The target was the FeS cluster biogenesis domain-containing protein from Pelotomaculum.

Target sequence: MLKVEFTDDARDYILQKGDSITVDMMLYGGCGGQFKEPAVSAGKPPLPESYDLVDANGIKVYMFKGAVSKPDGIKISLAVDRMVFRRLYVTGLVYEQPGM

Starting nanobody, numbered sequentially along the chain: QVQLQESGGGLVQAGGSLRLSCAASGSISNLYSIGWYRQAPGKQRELVAVIGHLETDYADSVKGRFTISRDNAKNTVYLQMDSLRPEDTAVYYCNARVGFLSDEEYWGQGTQVTVSS

This is the structural model for those sequences.
């Protein structure tokens, strides 16, 4: 069973916007090639059936299929991005970066 | 490397509209975010609007007047600026961030927007 923790500010932020989050594994590209990075968004995904739903303390977590976590589970946190934006992020997922 | 080229700046009367474009040299769907900053003479550069994977955000001063959008097929991000005011006069810069946890980012050279009263 996937364990999901929230920091207090992340939980407040999510509940202010609704009752759901979406966790995706994104593939970004930069100077040195491609890399994976999980992304957390407030709200439901456009195609909820493409996700595994985990109910975590009253928050619906739409998790990308095939997610693997550390034994202690995952933690959803809130950061201030560029002094203006608040952004959710996740730690505790296990994934491999693409090879060269 | 991502190269960014802004266009669409110019002189416009107050109350008018402009549409800025930011063309990227690569796929914008592989970027965490693309957005617009502006800098007026004697002021610090400030965020205007940003578009990411599932979310958009605006500075309070432009909310309701400016709209950011993207066309992934053309690798271009747009800033539609309506109801322009003289205080919107600035150089507008496109900015791209490669990832949330990455420090890799790119800036365009900027485009001047001048709003006359």
């Amino acid at each position: 069973m996937l364990k999901v923790e929230f920091t207090d500010d992340a939980r407040d932020y999510i509940l202010q916007k609704g009752d759901s989050i979406t966790v995706d594994m994104m593939l970004y590209g930069g100077c040195g090639g491609q890399f994976k990075e999980p992304a957390v968004s407030a709200g439901k995904p456009p195609l909820p059936e493409s996700y595994d739903l985990v109910d975590a303390n009253g928050i619906k977590v739409y998790m990308f299929k095939g997610a693997v976590s550390k034994p202690d589970g995952i933690k959803i946190s809130l950061a201030v991005d560029r002094m203006v934006f608040r952004r959710l992020y996740v730690t505790g997922l296990v994934y491999e970066q693409p090879g060269m | 490397q991502v190269q960014l080229q802004e266009s669409g700046g110019g002189l416009v009367q107050a109350g008018g509209s402009l549409r800025l474009s930011c063309a990227a040299s690569g796929s914008i769907s592989n970027l965490y975010s693309i957005g617009w900053y502006r800098q007026a003479p004697g002021k610090q550069r400030e965020l205007v609007a940003v578009i990411g994977h599932l979310e958009t955000d605006y500075a309070d001063s432009v909310k309701g007047r400016f709209t950011i959008s993207r066309d992934n097929a053309k690798n271009t991000v747009y800033l539609q600026m309506d109801s322009l005011r003289p205080e919107d006069t600035a150089v507008y810069y496109c900015n791209a961030r490669v990832g949330f946890l990455s420090d890799e980012e790119y800036w365009g050279q900027g485009t001047q927007v001048t709003v006359s009263s």

All structures were modeled, and every statement about binding is a prediction drawn from those models, not a measurement.

## Design 1: E55->M

E55->M, in CDR2, was predicted to bind far worse than the starting nanobody, which remained the template. The glutamate had formed a salt bridge with target R87. Methionine is similar in length but uncharged, so an acidic group may have mattered here, although the mutant could not be placed on the target reliably enough to show why.

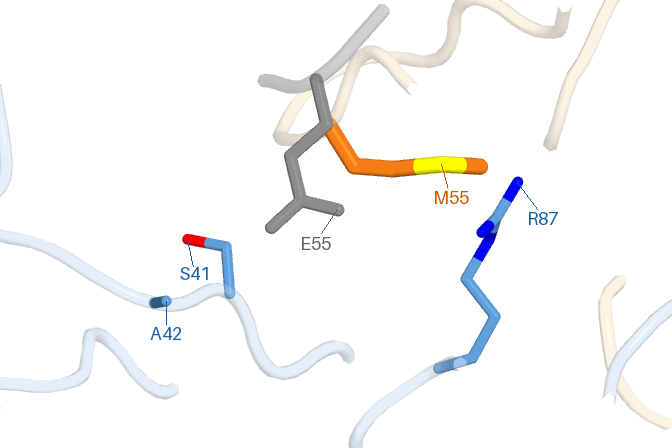
E55->M near target S41, A42 and R87, with the old side chain in gray, the new one in orange and target residues in blue. Here and below, any dashes link polar atoms that lie close in one sampled model; the text goes by what most predictions agree on, which may be fewer bonds.

## Design 2: S102->A + Y106->L

Predicted affinity was much lower with the CDR3 mutations S102->A + Y106->L. Binder S102 had only grazed target F35 and E37, and binder Y106 had brushed target C31. No dependable model of the complex emerged, and such faint contacts did not explain so large a loss.

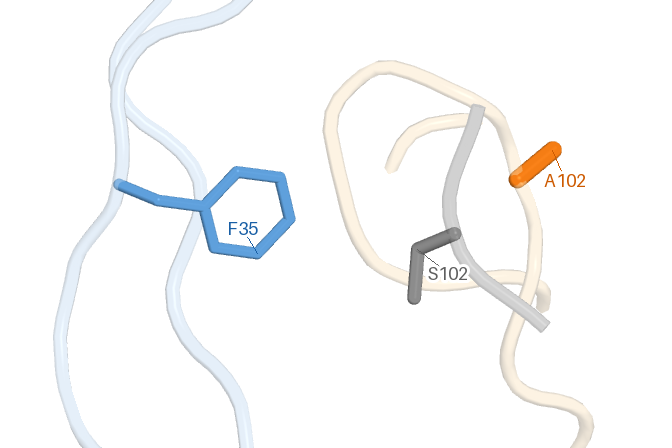
S102->A near target F35, with the variant laid onto the template's pose.

## Design 3: Y32->F + G99->Y

Y32->F + G99->Y was predicted to destabilize the complex severely. In CDR1, Y32 had rested against target Y28 and hydrogen-bonded to target R87, a bond phenylalanine cannot make. In CDR3, G99 had lain close to target Y28, F35 and E37, where a tyrosine might not fit. The binding geometry became uncertain, and either mutation could have been responsible.

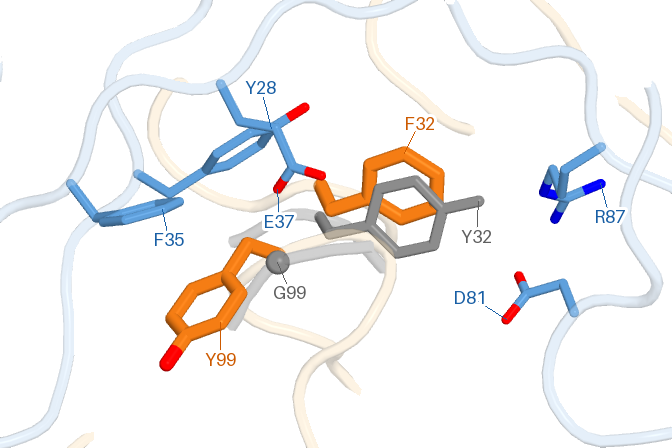
Y32->F + G99->Y with target Y28, F35, E37, D81 and R87.

## Design 4: F100->T

With F100->T in CDR3, predicted affinity was essentially unchanged, and the template was kept. Phenylalanine had leaned on target D81, R87 and Y89. Threonine gave up that packing but retained the backbone hydrogen bond to target E37 and added a further bond to it.

Elsewhere, binder Y32, E55 and D57 lost their polar links to target R87, while binder E55 and V98 picked up target S41 and G29, respectively. Apparently neither the ring at position 100 nor those links were indispensable when other contacts could form.

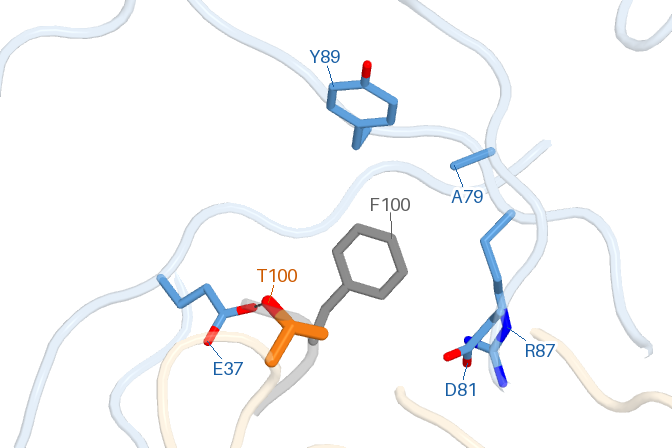
F100->T among target E37, A79, D81, R87 and Y89.

## Design 5: Y32->T

Y32->T was predicted to bind much worse and yielded no trustworthy complex. Threonine keeps a hydroxyl but is probably too short to cover target Y28 or reach target R87. Since the hydrogen bond to R87 had been expendable in design 4, the missing ring was the likelier problem.

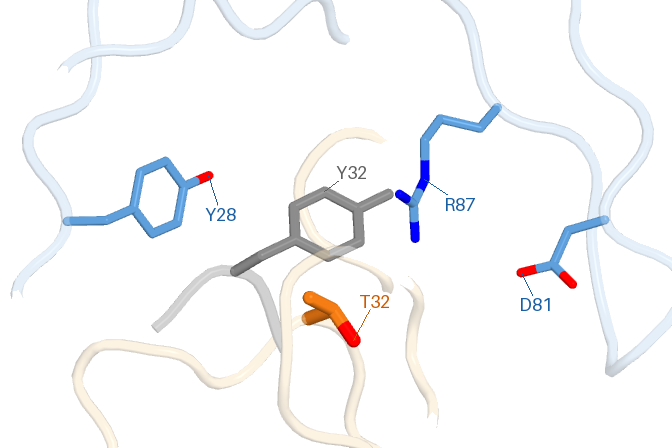
Y32->T beside target Y28, D81 and R87.

## Design 6: L31->F + V98->P

For L31->F + V98->P, predicted affinity fell sharply, and the nanobody's position could not be established. L31 in CDR1 had skimmed target Y28 and G29, while V98 in CDR3 had sat against target G30 and F35. Added bulk or proline's restricted backbone could have disturbed this patch, but the two effects were not separated.

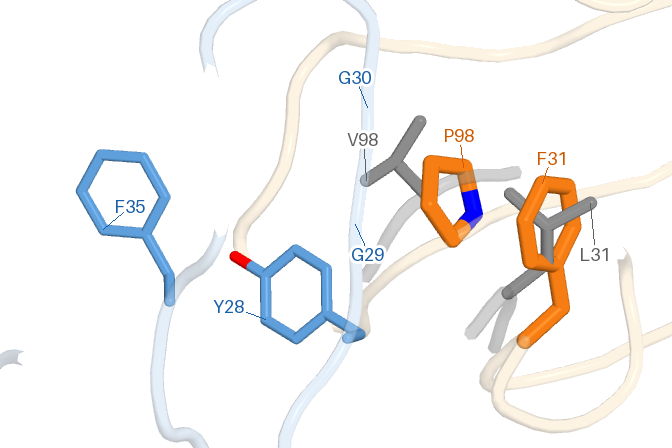
L31->F + V98->P next to target Y28, G29, G30 and F35.

## Design 7: D57->V + S102->H

D57->V + S102->H was predicted to be strongly destabilizing, with no credible arrangement of the partners. D57 in CDR2 had touched target F85 and paired with target R87, and valine removed its charge. Histidine added bulk at binder position 102, near target F35 and E37. Both designs that altered S102 fared badly, but each carried another mutation.

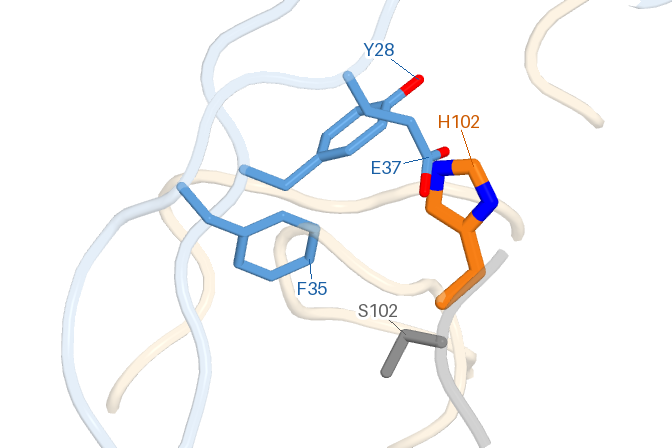
S102->H near target Y28, F35 and E37, with the variant laid onto the template's pose.

## Design 8: E104->H

The CDR3 mutation E104->H was predicted to bind worse. Glutamate had nestled against target G30 and C31 and hydrogen-bonded to the C31 backbone, whereas histidine made no lasting contact. Binder V98 also lost target G30, and binder L54 lost target S41. A carboxylate accepts hydrogen bonds readily, so E104 probably helped tether CDR3 to this target loop.

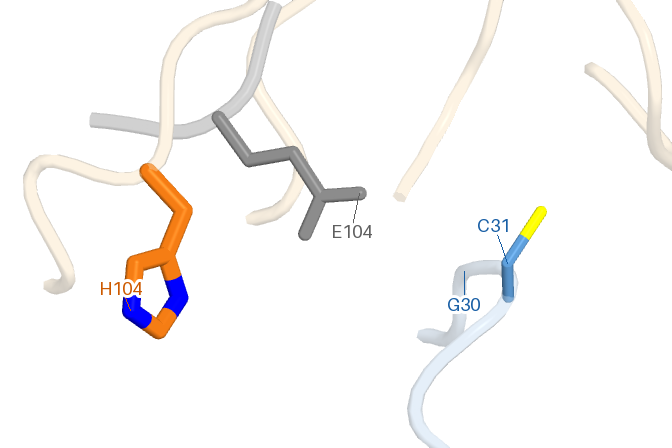
E104->H at target G30 and C31.

## Design 9: V98->A + F100->R

Predicted affinity was lower for V98->A + F100->R. Alanine only brushed target Y28, G29 and F35, where valine had made firmer contact with G30 and F35. Arginine formed a salt bridge with target E37 and kept the backbone bond and the contact with target Y89, but left target D81 and R87. Binder L101 let go of target E37, and binder D57 lost its salt bridge. The new contacts evidently did not offset these losses.

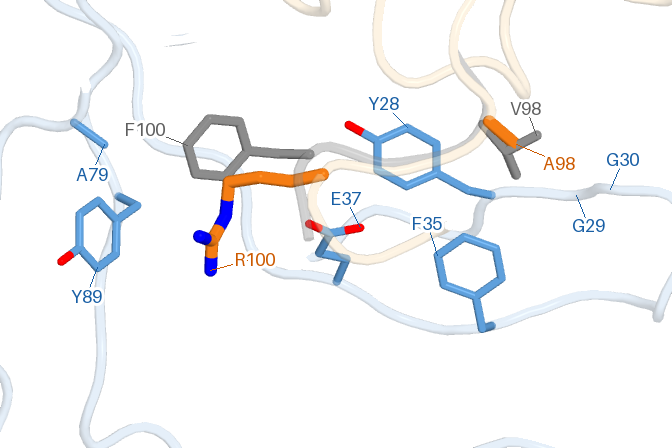
V98->A + F100->R with target Y28, G29, G30, F35, E37 and Y89.

## Design 10: V98->Q + F100->Y

V98->Q + F100->Y was predicted to bind far worse, and its placement was unreliable. Glutamine put a longer, polar side chain where valine had met target G30 and F35, and tyrosine added a hydroxyl to the ring near target Y89. Every replacement of binder V98 accompanied a loss, which suggested a preference for valine, though none was tested alone.

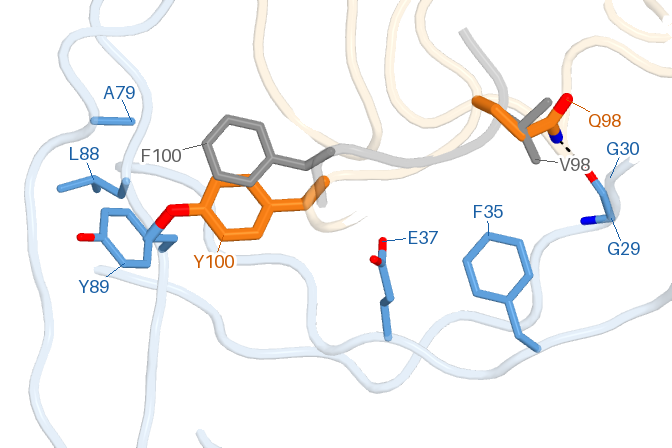
V98->Q + F100->Y among target G30, F35, E37, L88 and Y89.

## Design 11: R97->E + F100->M

R97->E + F100->M, both in CDR3, was predicted to bind better and became the template. Binder R97 had paired with target D81 while pressing against the like-charged target R82. Glutamate reversed the arrangement, forming a salt bridge with R82 and lying near the like-charged D81.

Methionine preserved the backbone bond to target E37 and the packing against target R87 and Y89. Binder E55 meanwhile traded its salt bridge with R87 for contact with target S41 and A42. Pairing with R82 may have helped, but neither mutation could be credited individually.

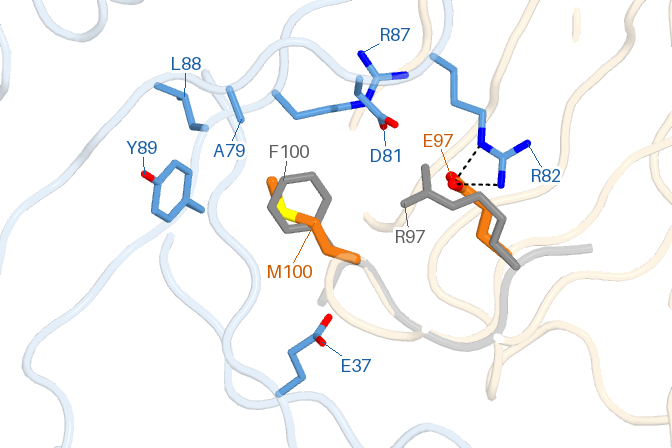
R97->E + F100->M with target E37, D81, R82, R87 and Y89.

## Design 12: E55->I

On the new template, E55->I gave a much lower predicted affinity. Glutamate had lain along target S41 and A42, hydrogen-bonding to the A42 backbone. Isoleucine, whose side chain cannot make that bond, contacted target R87 instead. Binder H53 and L54 lost target D24 and T22, respectively, despite new contacts elsewhere with target D81 and R82. The glutamate thus seemed to help seat CDR2.

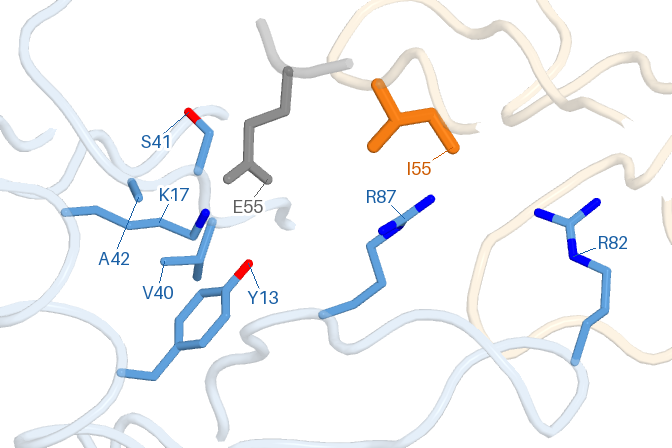
E55->I with target Y13, K17, S41, A42 and R87.

## Design 13: L54->K

L54->K in CDR2 was predicted to destabilize the complex greatly. Leucine had fitted against target T22, S41 and P46. Lysine exchanged this packing for a salt bridge with target D24, while binder H53 lost its hydrogen bond to that same aspartate. The new charge pair appeared to displace an existing interaction as well as costing a nonpolar contact.

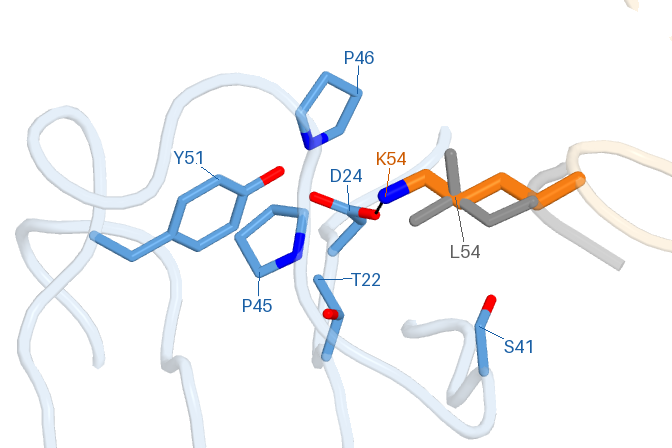
L54->K near target T22, D24, S41 and P46.

## Design 14: G52->F

G52->F in CDR2 was predicted to bind far better, and it was carried forward into the template. Glycine had made no persistent contact, whereas phenylalanine lay against target F85 and R87. An aromatic ring suits both another ring and the flat guanidinium group of arginine, so it probably filled unused space. Binder H53 also gained target T22, A39 and V40, although binder D57 lost contact with F85.

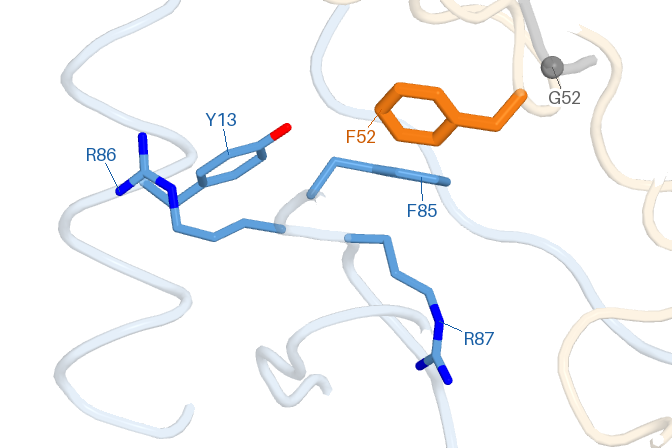
G52->F beside target Y13, F85, R86 and R87.

## Design 15: N95->Q

N95->Q, at the base of CDR3, was predicted to bind about as well as the template and was not adopted. Asparagine had hydrogen-bonded to target R82. The longer glutamine did not engage the target consistently, and binder E97 stopped packing against R82. These particular contacts apparently contributed little.

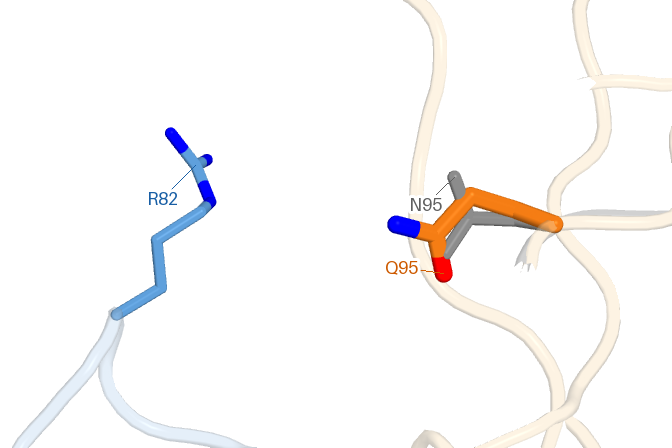
N95->Q near target R82.

## Design 16: F52->Y

Predicted affinity was lower after F52->Y. Tyrosine still rested against target R87 and hydrogen-bonded to target Y13 and the backbone of target R86, but it lost phenylalanine's contact with target F85, which binder D57 regained. The ring may have shifted to satisfy its hydroxyl, and the added hydrogen bonds seemingly did not repay the lost aromatic packing.

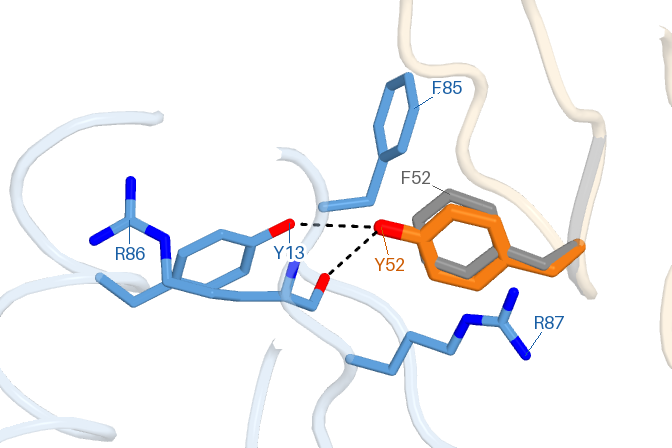
F52->Y with target Y13, F85, R86 and R87.

## Design 17: S29->V + L101->Y

S29->V + L101->Y left predicted affinity about level, so the template stood. In CDR1, serine had merely skirted target M26 and L27, while valine settled against target L27, G29 and Q34 and made a backbone hydrogen bond with G29. In CDR3, tyrosine contacted target Y89 but gave up leucine's packing and backbone bond with target E37. Binder Y37 and N95 also lost hydrogen bonds to target R82. Gains and losses may have canceled.

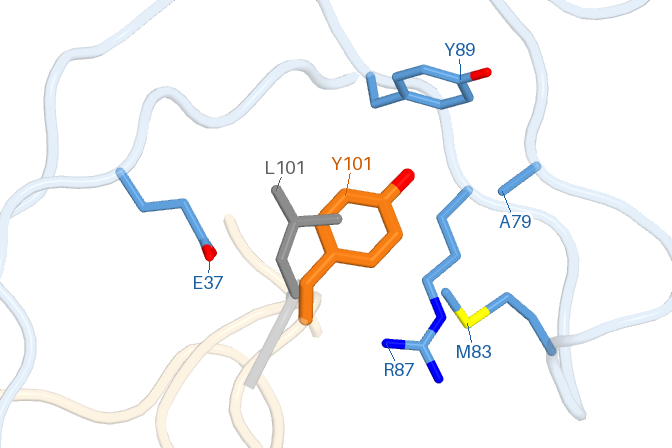
L101->Y near target E37, A79, M83, R87 and Y89.

## Design 18: E55->R

E55->R was predicted to bind worse and was not kept. In this template, glutamate formed a salt bridge with target K17 and hydrogen-bonded to target Y13 and the backbone of target A42. Arginine retained only the contact with target S41 and brought a positive charge close to K17. Repulsion and lost hydrogen bonds were plausible causes, consistent with methionine and isoleucine also falling short of glutamate.

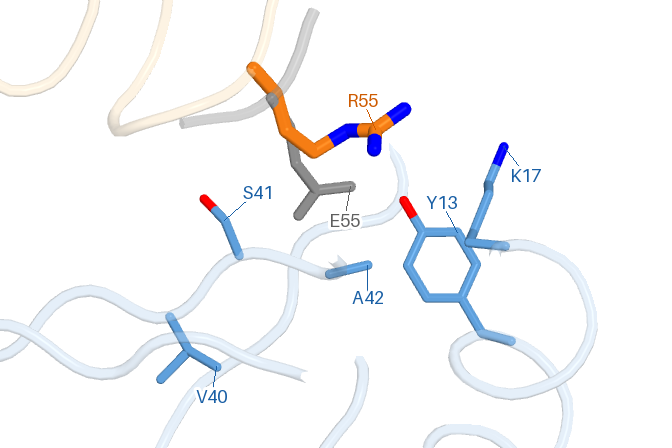
E55->R with target Y13, K17, V40, S41 and A42.

## What the target wanted from a binder

The best design overall was design 14, carrying G52->F + R97->E + F100->M. Its complex was modeled with confidence, and it was predicted to bind far better than the starting nanobody.

Final sequence: QVQLQESGGGLVQAGGSLRLSCAASGSISNLYSIGWYRQAPGKQRELVAVIFHLETDYADSVKGRFTISRDNAKNTVYLQMDSLRPEDTAVYYCNAEVGMLSDEEYWGQGTQVTVSS

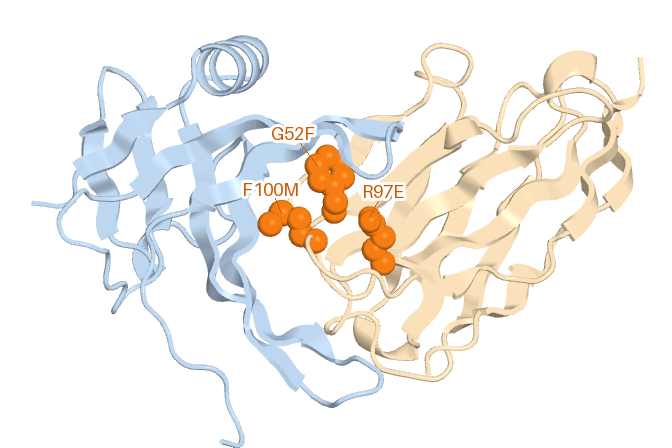
The whole final complex, with the target in pale blue, the binder in pale orange and side chains that differ from the start as orange spheres.

In CDR2, the predictions favored phenylalanine at position 52 against target F85 and R87, beside the contacts of binder L47 and V50 with F85. They also favored nonpolar leucine at 54 and glutamate at 55, facing target Y13, K17 and A42. Binder H53, never varied, hydrogen-bonded to target D24 and S41. In CDR1, they favored retaining the Y32 ring against target Y28.

In CDR3, the preferred design offered acidic E97 and E105 to target R82, compact V98 to target F35, and E104 to the backbone of target C31. Position 100 tolerated phenylalanine, threonine or methionine, each keeping the backbone bond to target E37. The benefit of binder E97 and M100 was seen only as a pair.

The predictions argued against replacing binder E55 with a hydrophobic or basic residue, shrinking Y32, putting histidine at 104, or adding a hydroxyl to F52. They also discouraged trading close packing for new polar bonds, since both lysine at 54 and tyrosine at 52 gained such bonds yet had lower predicted affinity.